Minibinder designs against a Burkholderia universal stress protein

Target sequence: MVMYERILAPIDGSTTSQHAFEVALAIAREDRAELIPLYVVEVPLVAYETPGGDPKFVYEALLKEGERLANEALATMRRAGVCGMPRVVEIDAHGDSIPGRILEEARAARCDLVVMGTHGRRGVKRLMLGSVAEHFVRISCCPVLLVPDTALHCRNPDGSRTSNPKTPS

Starting binder: SLLEEFAEEIARYLSASSDLNVVAYYRENGVLKKKVYGNGEPPSLYDLKDDLKKKDYVIIFVQPKKR

Computed backbone of the complex, before any changes:
């Protein structure tokens, strides 16, 4: 039986990443592992190329969102009794894409599992995998647990509405 | 089922096009199922908390093949 010690969970505010975080949390709680939610700040190229654009303003807005998500994740972890500290990091002009930065963070923290959604906030629902997930599984230094969006693939209400209404009335 | 079909599609895609071991875990109607693609050693699946135990789900475990 494998017991994980440090789990990295990339988050981006999407429902898919939130579901993946919940799975990571459950595993970390069961294994008594440290959990590290990770938000990667990437300023879109369009912010640099749009006339009148302000990349610094976009960066600051994304950083603020990342800090909000990290604080929410930390609060959830504390309520579940799971140790760890979220990280908010950025890619730079010389860095790789988001998958490359996730790899750097996984190595630096010596993570032995990465738990991530199949799609990020830019994901197209019909694609099997988002570009981050597909790329990362091929470069990862440790096992990867992919978590699909259950709302897309688990909406199978098996007729729950009839529920036995041995209700008086 | 849609969950099984989705998990199989992803797992076949990953195992066929790369040097990866893939294990799909899915729970449908309270029944846990597992399929192994490649020569991977499947990890044990831990029980999840109440909300996730009451829902169907799929998760896919991926790791590099060893030489």
């Amino acid at each position: 039986m494998v017991m994980y010690e440090r789990i990295l969970a990339p988050i981006d505010g999407s429902t898919t990443s939130q579901h993946a975080f919940e799975v990571a949390l459950a595993i970390a709680r069961e294994d008594r592992a440290e959990l590290i939610p990770l938000y990667v700040v990437e300023v879109p190229l369009v912010a640099y190329e749009t006339p009148g654009g302000d990349p610094k303003f976009v960066y600051e807005a994304l950083l603020k969102e990342g800090e909000r998500l990290a604080n929410e994740a930390l609060a959830t972890m504390r309520r579940a009794g799971v140790c760890g500290m979220p990280r908010v990091v950025e890619i730079d002009a010389h860095g790789d894409s988001i998958p490359g930065r996730i790899l750097e963070e996984a190595r630096a923290a010596r993570c032995d599992l990465v738990v991530m959604g199949t799609h990020g906030r830019r994901g197209v629902k019909r694609l099997m995998l988002g570009s981050v997930a597909e790329h990362f599984v091929r470069i990862s230094c440790c096992p990867v647990l992919l978590v699909p969006d259950t709302a897309l693939h688990c909406r199978n209400p098996d007729g729950s509405r009839t529920s036995n209404p041995k209700t008086p009335s | 089922s849609l969950l099984e079909e989705f998990a199989e599609e992803i797992a076949r895609y990953l195992s066929a096009s790369s040097d990866l071991n893939v294990v799909a875990y899915y729970r449908e109607n309270g029944v846990l199922k597992k399929k192994v693609y490649g020569n991977g050693e499947p990890p044990s699946l831990y029980d999840l908390k109440d909300d996730l135990k009451k829902k169907d789900y799929v998760i896919i475990f991926v790791q590099p093949k060893k030489r």

The site centred on the target strand V144–V147. In the starting design, the binder's third strand paired with it, I60 and V62 making backbone hydrogen bonds to target L146 and V144. The binder's first helix lay against target M128, L129, E134, P148 and H153. Every structure and every effect on binding described here came from computation, not experiment.

Below, residues belong to the binder unless marked as the target's. Each design was made from the running best, initially the starting binder.

Design 1. With I10L and D56Y, the predicted result was far worse than the running best. No reliable binding pose emerged. Helix residue I10 had rested on target M128 and L129, while loop residue D56 only grazed target C154. Leucine is as hydrophobic as isoleucine but branches differently, so it may have fitted poorly, though the bulky tyrosine could also have been responsible.

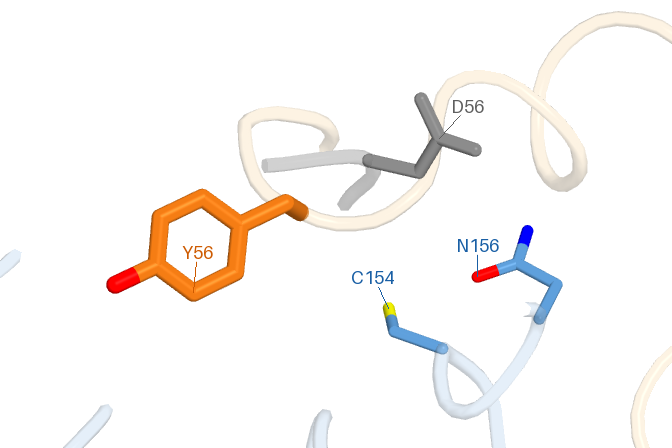
D56Y laid onto the earlier pose near target C154 and N156, with the old side chain gray, the new one orange and target residues blue. Each close-up shows one of several predicted models, with close polar atoms joined by dashes; the text goes by what most predictions agree on, which may be fewer bonds.

Design 2. Swapped into the running best, R27L, I59L and Q63E severely impaired predicted binding. The binder could not be placed with confidence. In the pairing strand, I59 had contacted target L145 and Q63 target P143; R27, in the first strand, had no stable partner. These contacts did not single out a cause.

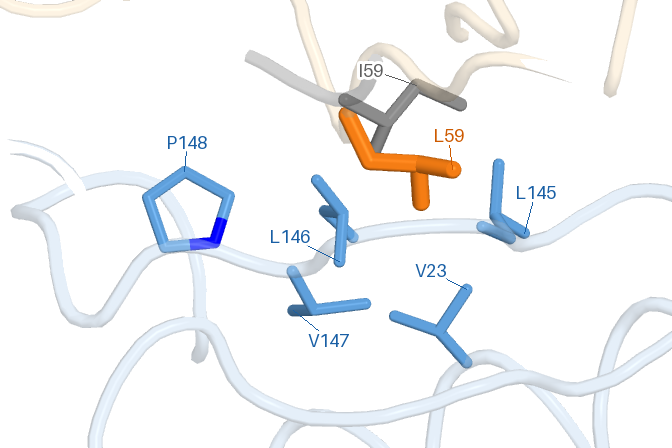
I59L among target V23, L145, L146, V147 and P148.

Design 3. For the binder carrying F6I, Y46F and I59L, modelled association was strongly disfavored relative to the running best. Its pose was uncertain. Helix residue F6 had lain against target P148, loop residue Y46 against target M1 and I59 against target L145. All three replacements were hydrophobic, so keeping that character was evidently not enough.

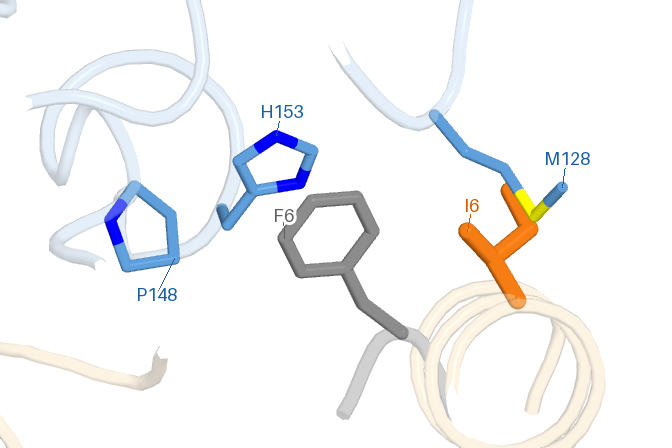
F6I laid onto the earlier pose, with target M128, P148 and H153.

Design 4. The edits Y37R, Y57T and P64K were predicted to be better than the running best, and all three were carried forward. At the end of the pairing strand, P64 had just brushed target S140. K64 hydrogen-bonded to the backbone of target R138 and lay against target R138 and I139. Lysine offers reach and hydrogen-bond donors that proline lacks, a plausible source of the gain. Strand positions 37 and 57 had no stable target contact before or after, but could have helped indirectly.

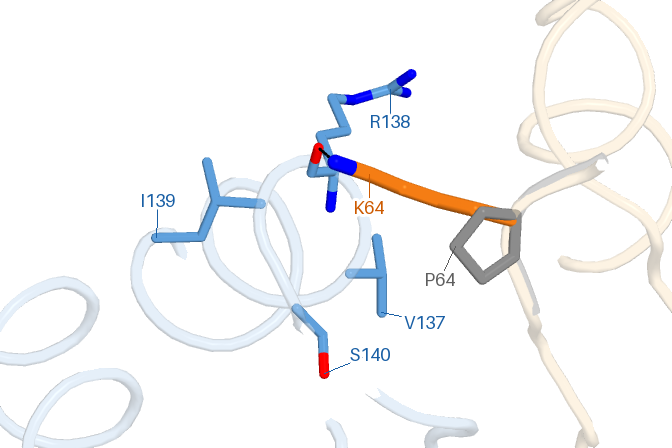
P64K beside target V137, R138, I139 and S140.

Design 5. Introducing I10M, Y13F and I60R sharply weakened predicted binding. No dependable pose remained. I10 and Y13 had both contacted target M128, and Y13 had hydrogen-bonded to target E134, which phenylalanine's side chain cannot do. I60 had paired with target L146 and touched target P148, a nonpolar setting that probably suited arginine poorly. Any of the three could have contributed.

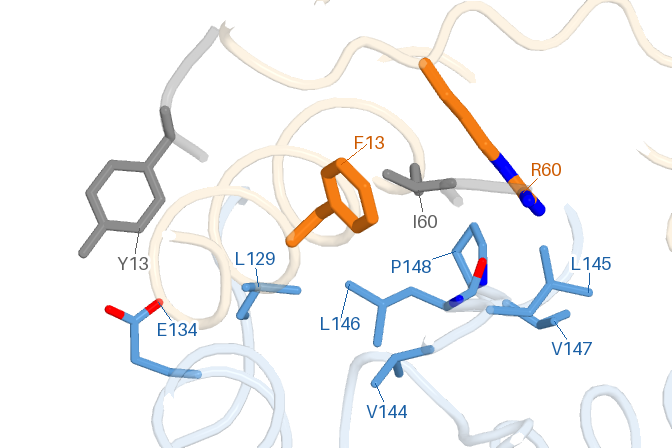
Y13F and I60R laid onto the earlier pose, with target L129, E134, L146 and P148.

Design 6. With L2R and L14R, computed association was far less favorable than for the running best. The model found no convincing pose. L2 had lacked a consistent partner, whereas L14, further along the helix, had sat on target L129. Putting a charge into that hydrophobic contact was the likelier problem.

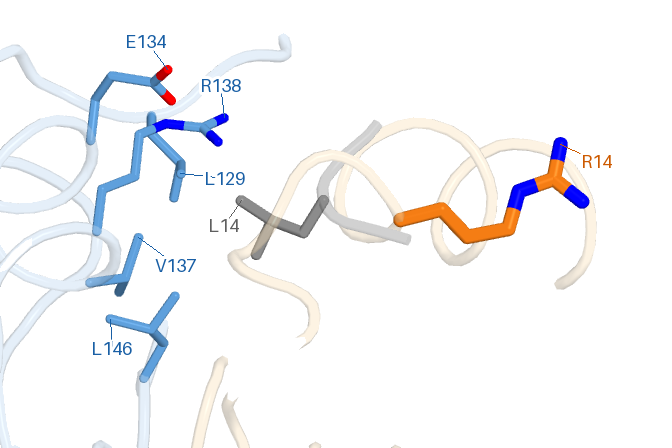
L14R laid onto the earlier pose, with target L129, E134, V137, R138 and L146.

Design 7. L2E, S17D and V31K gave a prediction about equal to the running best, which stayed unchanged. Loop residue S17 had only skimmed target R138, whereas the negatively charged D17 formed a salt bridge with it. E2 came into marginal contact with target C154, and strand position 31 remained without a partner. S44 also picked up target M1, and L48 target I27, yet these additions brought no net gain.

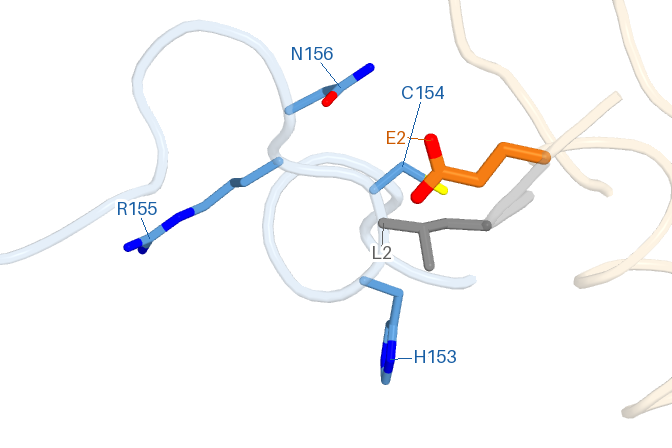
L2E near target H153, C154, R155 and N156.

Design 8. Swapped into the running best, F6Q, E9D and Q63N did little to predicted binding and were not kept. Q6 preserved the contact with target P148 and added a hydrogen bond to target H153. D9 touched target M128, where E9 had no stable contact, and I10 gained target P148. N63 rested on target P143 as Q63 had. Position 6 apparently did not require an aromatic ring.

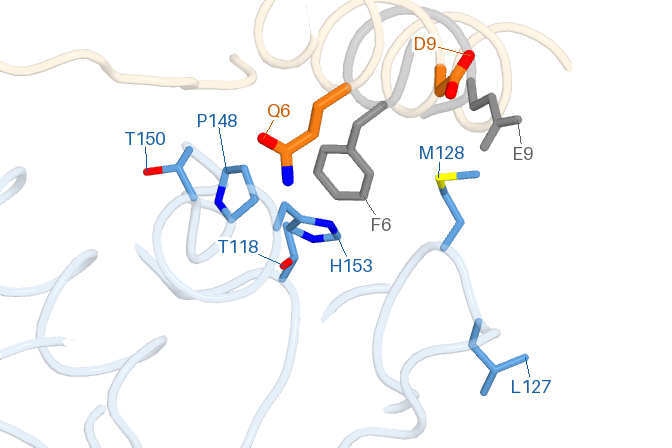
F6Q and E9D with target M128, P148, T150 and H153.

Design 9. For the binder carrying E9R, K49R and K64R, modelled association was on par with the running best, which was retained. R9 gained a contact with target M128. In the loop, R49 kept the lysine's salt bridge to target D31 but left target I27. R64 lost the hydrogen bond to the backbone of target R138 and only grazed that region. Either gains and losses cancelled, or these contacts mattered little.

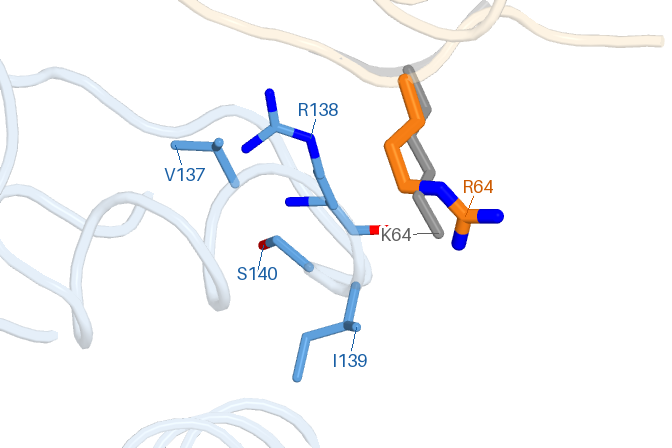
K64R beside target V137, R138, I139 and S140.

Design 10. F6I with S18P was predicted to outperform the running best, and both edits were carried forward. Where F6 had contacted target P148, the smaller I6 reached both target P148 and H153, although F61 lost target L145. Position 18 made no lasting contact either way, but proline may have stiffened its loop. F6I had also been part of design 3, so its value appeared to depend on the accompanying residues.

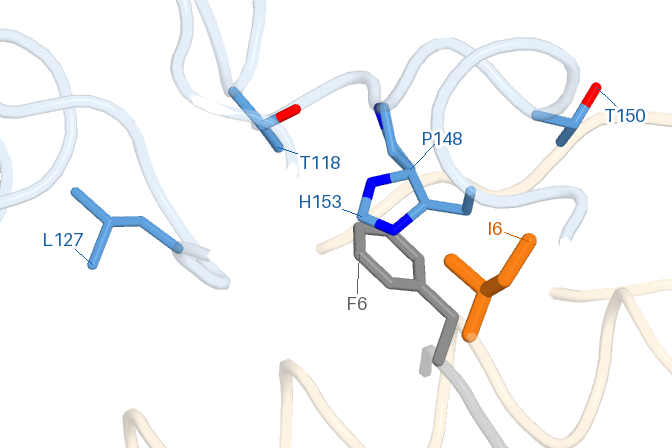
F6I with target T118, L127, P148, T150 and H153.

Design 11. Adding L3R, S17D and Y26I greatly impaired predicted binding. The pose shifted, and R3, near the start of the helix, lay against target H153 instead of target T150. D17 formed its salt bridge to target R138 and F61 regained target L145, but I6 lost target H153, E9 lost target M128 and K49 lost target I27. Arginine may have unseated the helix, or replacing Y26, a first-strand residue without stable target contacts, may have disturbed the fold.

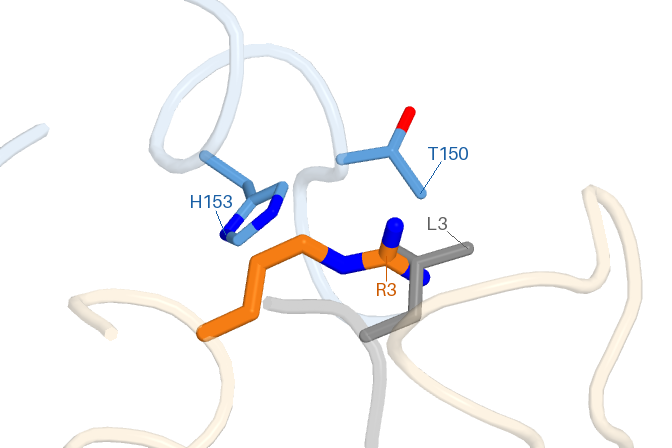
L3R near target T150 and H153, with the old binder laid onto the new pose.

Design 12. With S17D, R27L and I59L, computed association was favored over the running best, and this design took its place. D17 turned a faint contact with target R138 into a salt bridge. L59 kept target V23 and L145 and added target V147, suggesting a fuller fit to this hydrophobic patch. Position 27 still had no partner. K55 gained a salt bridge to target E22 and F61 recovered target L145, while K49 left target I27. Each edit had already appeared in a much poorer design, so none could be credited alone.

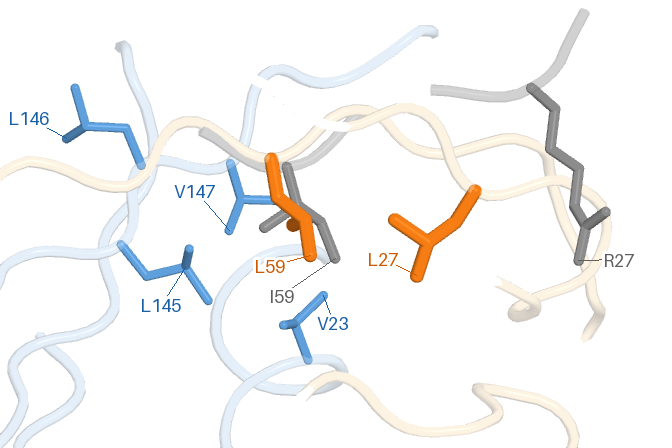
I59L and R27L, with target V23, L145, L146 and V147.

Design 13. N21L, K55G and Q63E were predicted to be roughly equivalent to the running best and were not adopted. Glycine gave up loop residue K55's hydrogen bond to target H19 and salt bridge to target E22, so those polar contacts seemed dispensable here. E63 stayed on target P143, and first-strand position 21 still had no partner. K64 gained packing against target R138, while I60 lost target P148.

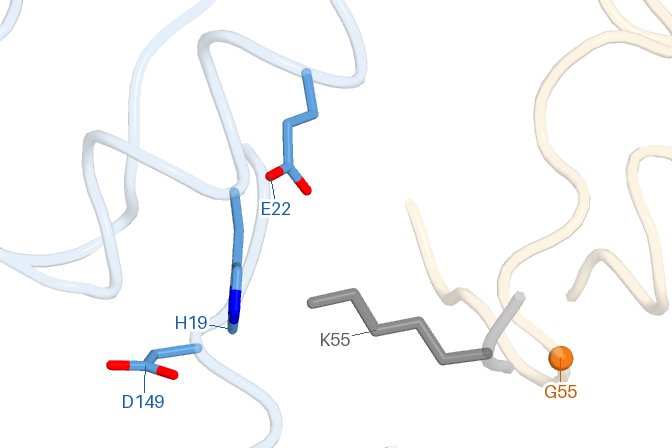
K55G near target H19, E22 and D149.

Design 14. Swapped into the running best, L3R, V31K and K54P weakened predicted binding. L3 had rested on target T150, but R3 found no stable contact; positions 31 and 54 had none before or after. I6 lost target H153, K55 its bridge to target E22, and I60 target P148. The echo of design 11 suggested that leucine helped seat the helix, though the new loop proline may also have hurt.

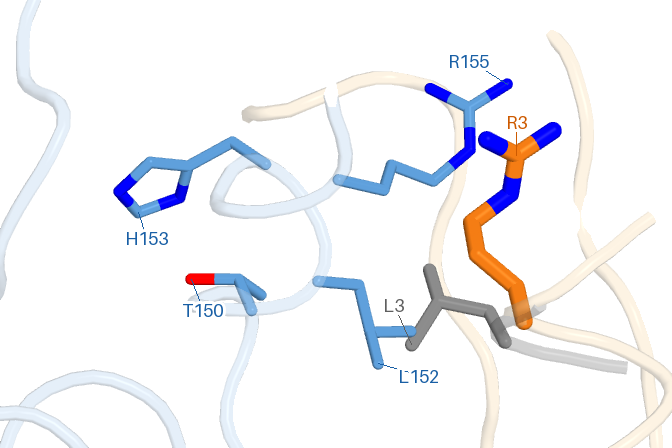
L3R near target T150, L152, H153 and R155.

Design 15. For the binder carrying I10R, V62T and Q63H, modelled association was heavily disfavored relative to the running best. R10 abandoned target M128 and L129 and hydrogen-bonded to the backbone of target L127. T62 kept the backbone pairing with target V144 but lost valine's contact with target V137, while H63 stayed on target P143. The pose moved: L20 gained target V137, and L3, I6 and E9 lost their contacts. Making two hydrophobic positions polar probably cost more than the new bond returned.

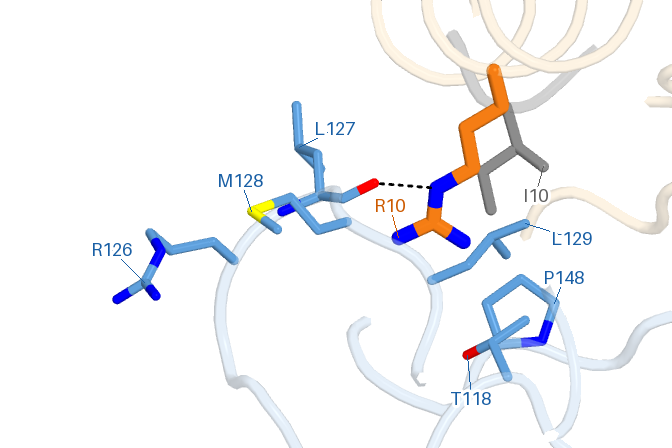
I10R with target R126, L127, M128, L129 and P148.

Design 16. With L2N, L14N and V58A, the prediction was far worse than the running best. No trustworthy pose was obtained. L2 had only brushed target H153, but L14 had covered target L129, and V58, in the pairing strand, target P148. Polar asparagine and small alanine probably left those nonpolar surfaces poorly covered.

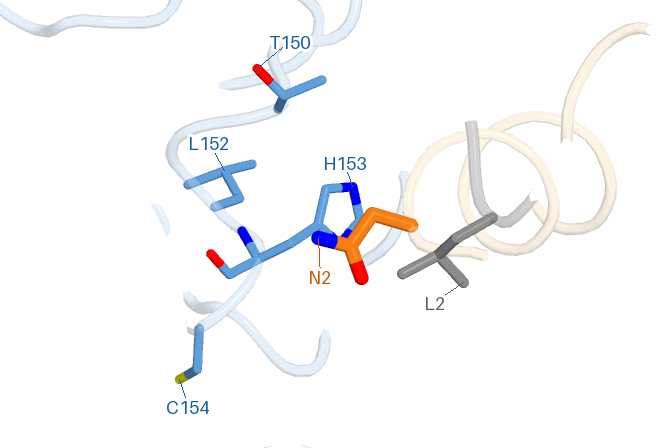
L2N laid onto the earlier pose, with target T150, L152, H153 and C154.

Design 17. Introducing Y46I, K55I and F61Y reduced predicted binding. I46 lost the tyrosine's faint contacts with target M1 and E30. I55 traded the polar bonds to target H19 and E22 for a light touch on target V23. Y61 still lay on target P143 and L145, but brought a hydroxyl to that nonpolar patch. D51 also came close to target E30, a possible repulsion. Since design 13 had tolerated losing K55's bonds, that loss alone was an unlikely explanation.

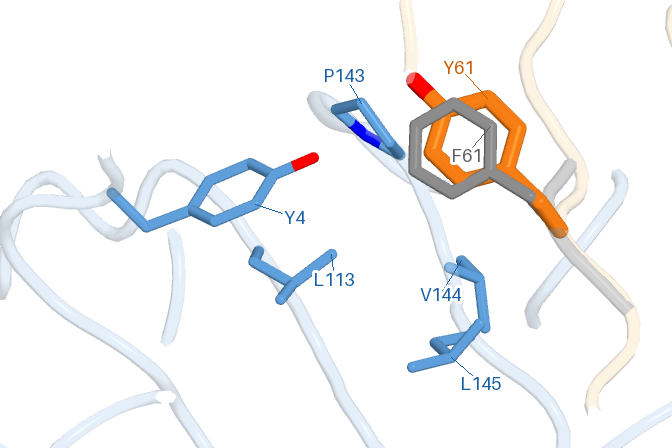
F61Y with target Y4, L113, P143, V144 and L145.

Design 18. With I6F, K55R and F61V, computed association was much less favorable than for the running best. F6 kept target H153 and added target M128 and P148, R55 retained the bridge to target E22 but not the bond to target H19, and L2 gained target R155. However, V61 only grazed target V144 and L145, where phenylalanine had covered target P143 and L145, and I60 lost target P148. Valine was probably too small, though the edits were not separated.

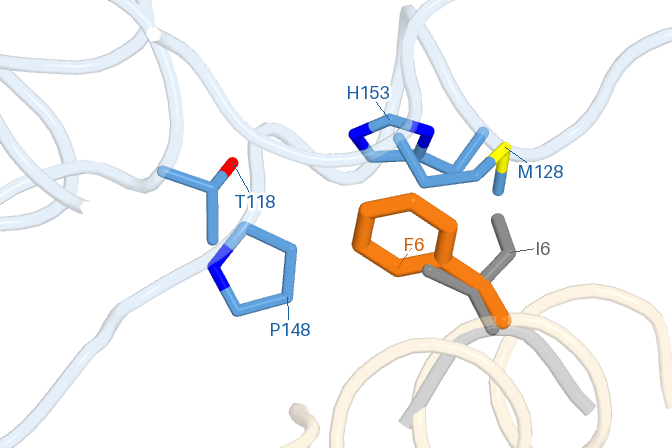
I6F with target T118, M128, P148 and H153.

Design 19. T57N and V62M together were predicted to be far worse than the running best. The binder had no well-defined pose. T57 had lightly touched target V147, while V62 had contacted target V137 and paired with target V144. Both β-branched residues favor strands, so replacing them may have loosened the pairing; the longer methionine may also have fitted poorly.

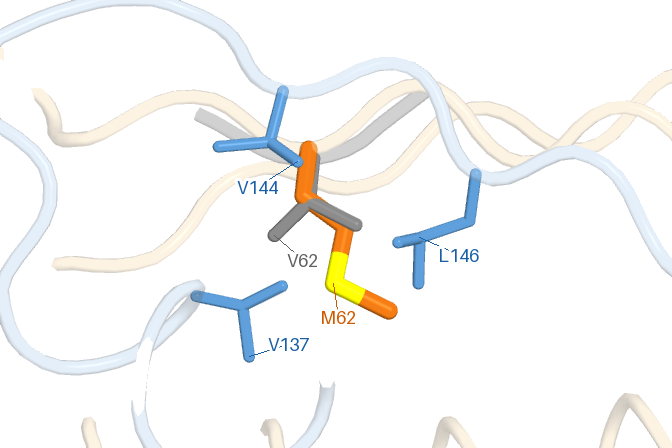
V62M laid onto the earlier pose, with target V137, V144 and L146.

The overall best was design 12, which had a confidently modelled interface and was predicted to bind far better than the starting binder. It carried F6I, S17D, S18P, R27L, Y37R, Y57T, I59L and P64K.

Final binder: SLLEEIAEEIARYLSADPDLNVVAYYLENGVLKKKVRGNGEPPSLYDLKDDLKKKDTVLIFVQKKKR

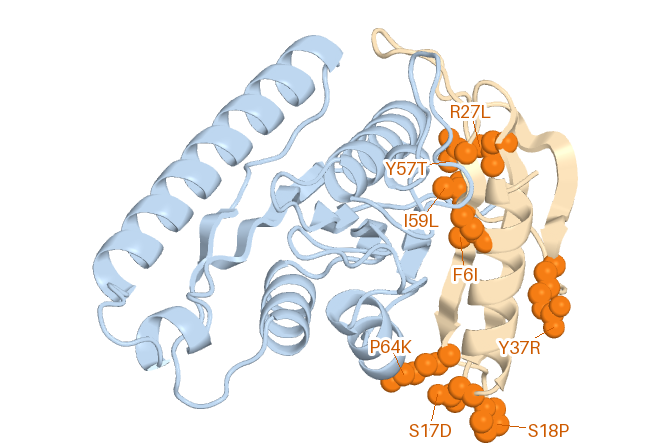
The whole final complex, with the target pale blue, the binder pale orange and side chains that differ from the start as orange spheres.

The predictions favored a hydrophobic strand paired with target V144–L146 through the backbones of I60 and V62. Its preferred side chains were V58 and I60 against target P148, L59 against target V23, L145 and V147, aromatic F61 over target P143 and L145, and compact V62 against target V137. On the helix, they favored nonpolar L3 and I6 by target T150 and H153, I10 and L14 on the target M128–L129 patch, and Y13 hydrogen-bonded to target E134. Around target R138, the best design offered an acidic D17 for the side chain and K64 for the backbone, though neither guaranteed a gain. Positions 9 and 63 tolerated several polar residues.

The changes to avoid, by these predictions, were charged or polar residues at positions 3, 10, 14, 60 and 62, and a small residue at 61. Even hydrophobic swaps at 10 and 62 appeared only in much poorer designs. Because edits always came in groups, these preferences remained inferences, but extra polar contacts did not rescue designs that had lost their hydrophobic packing.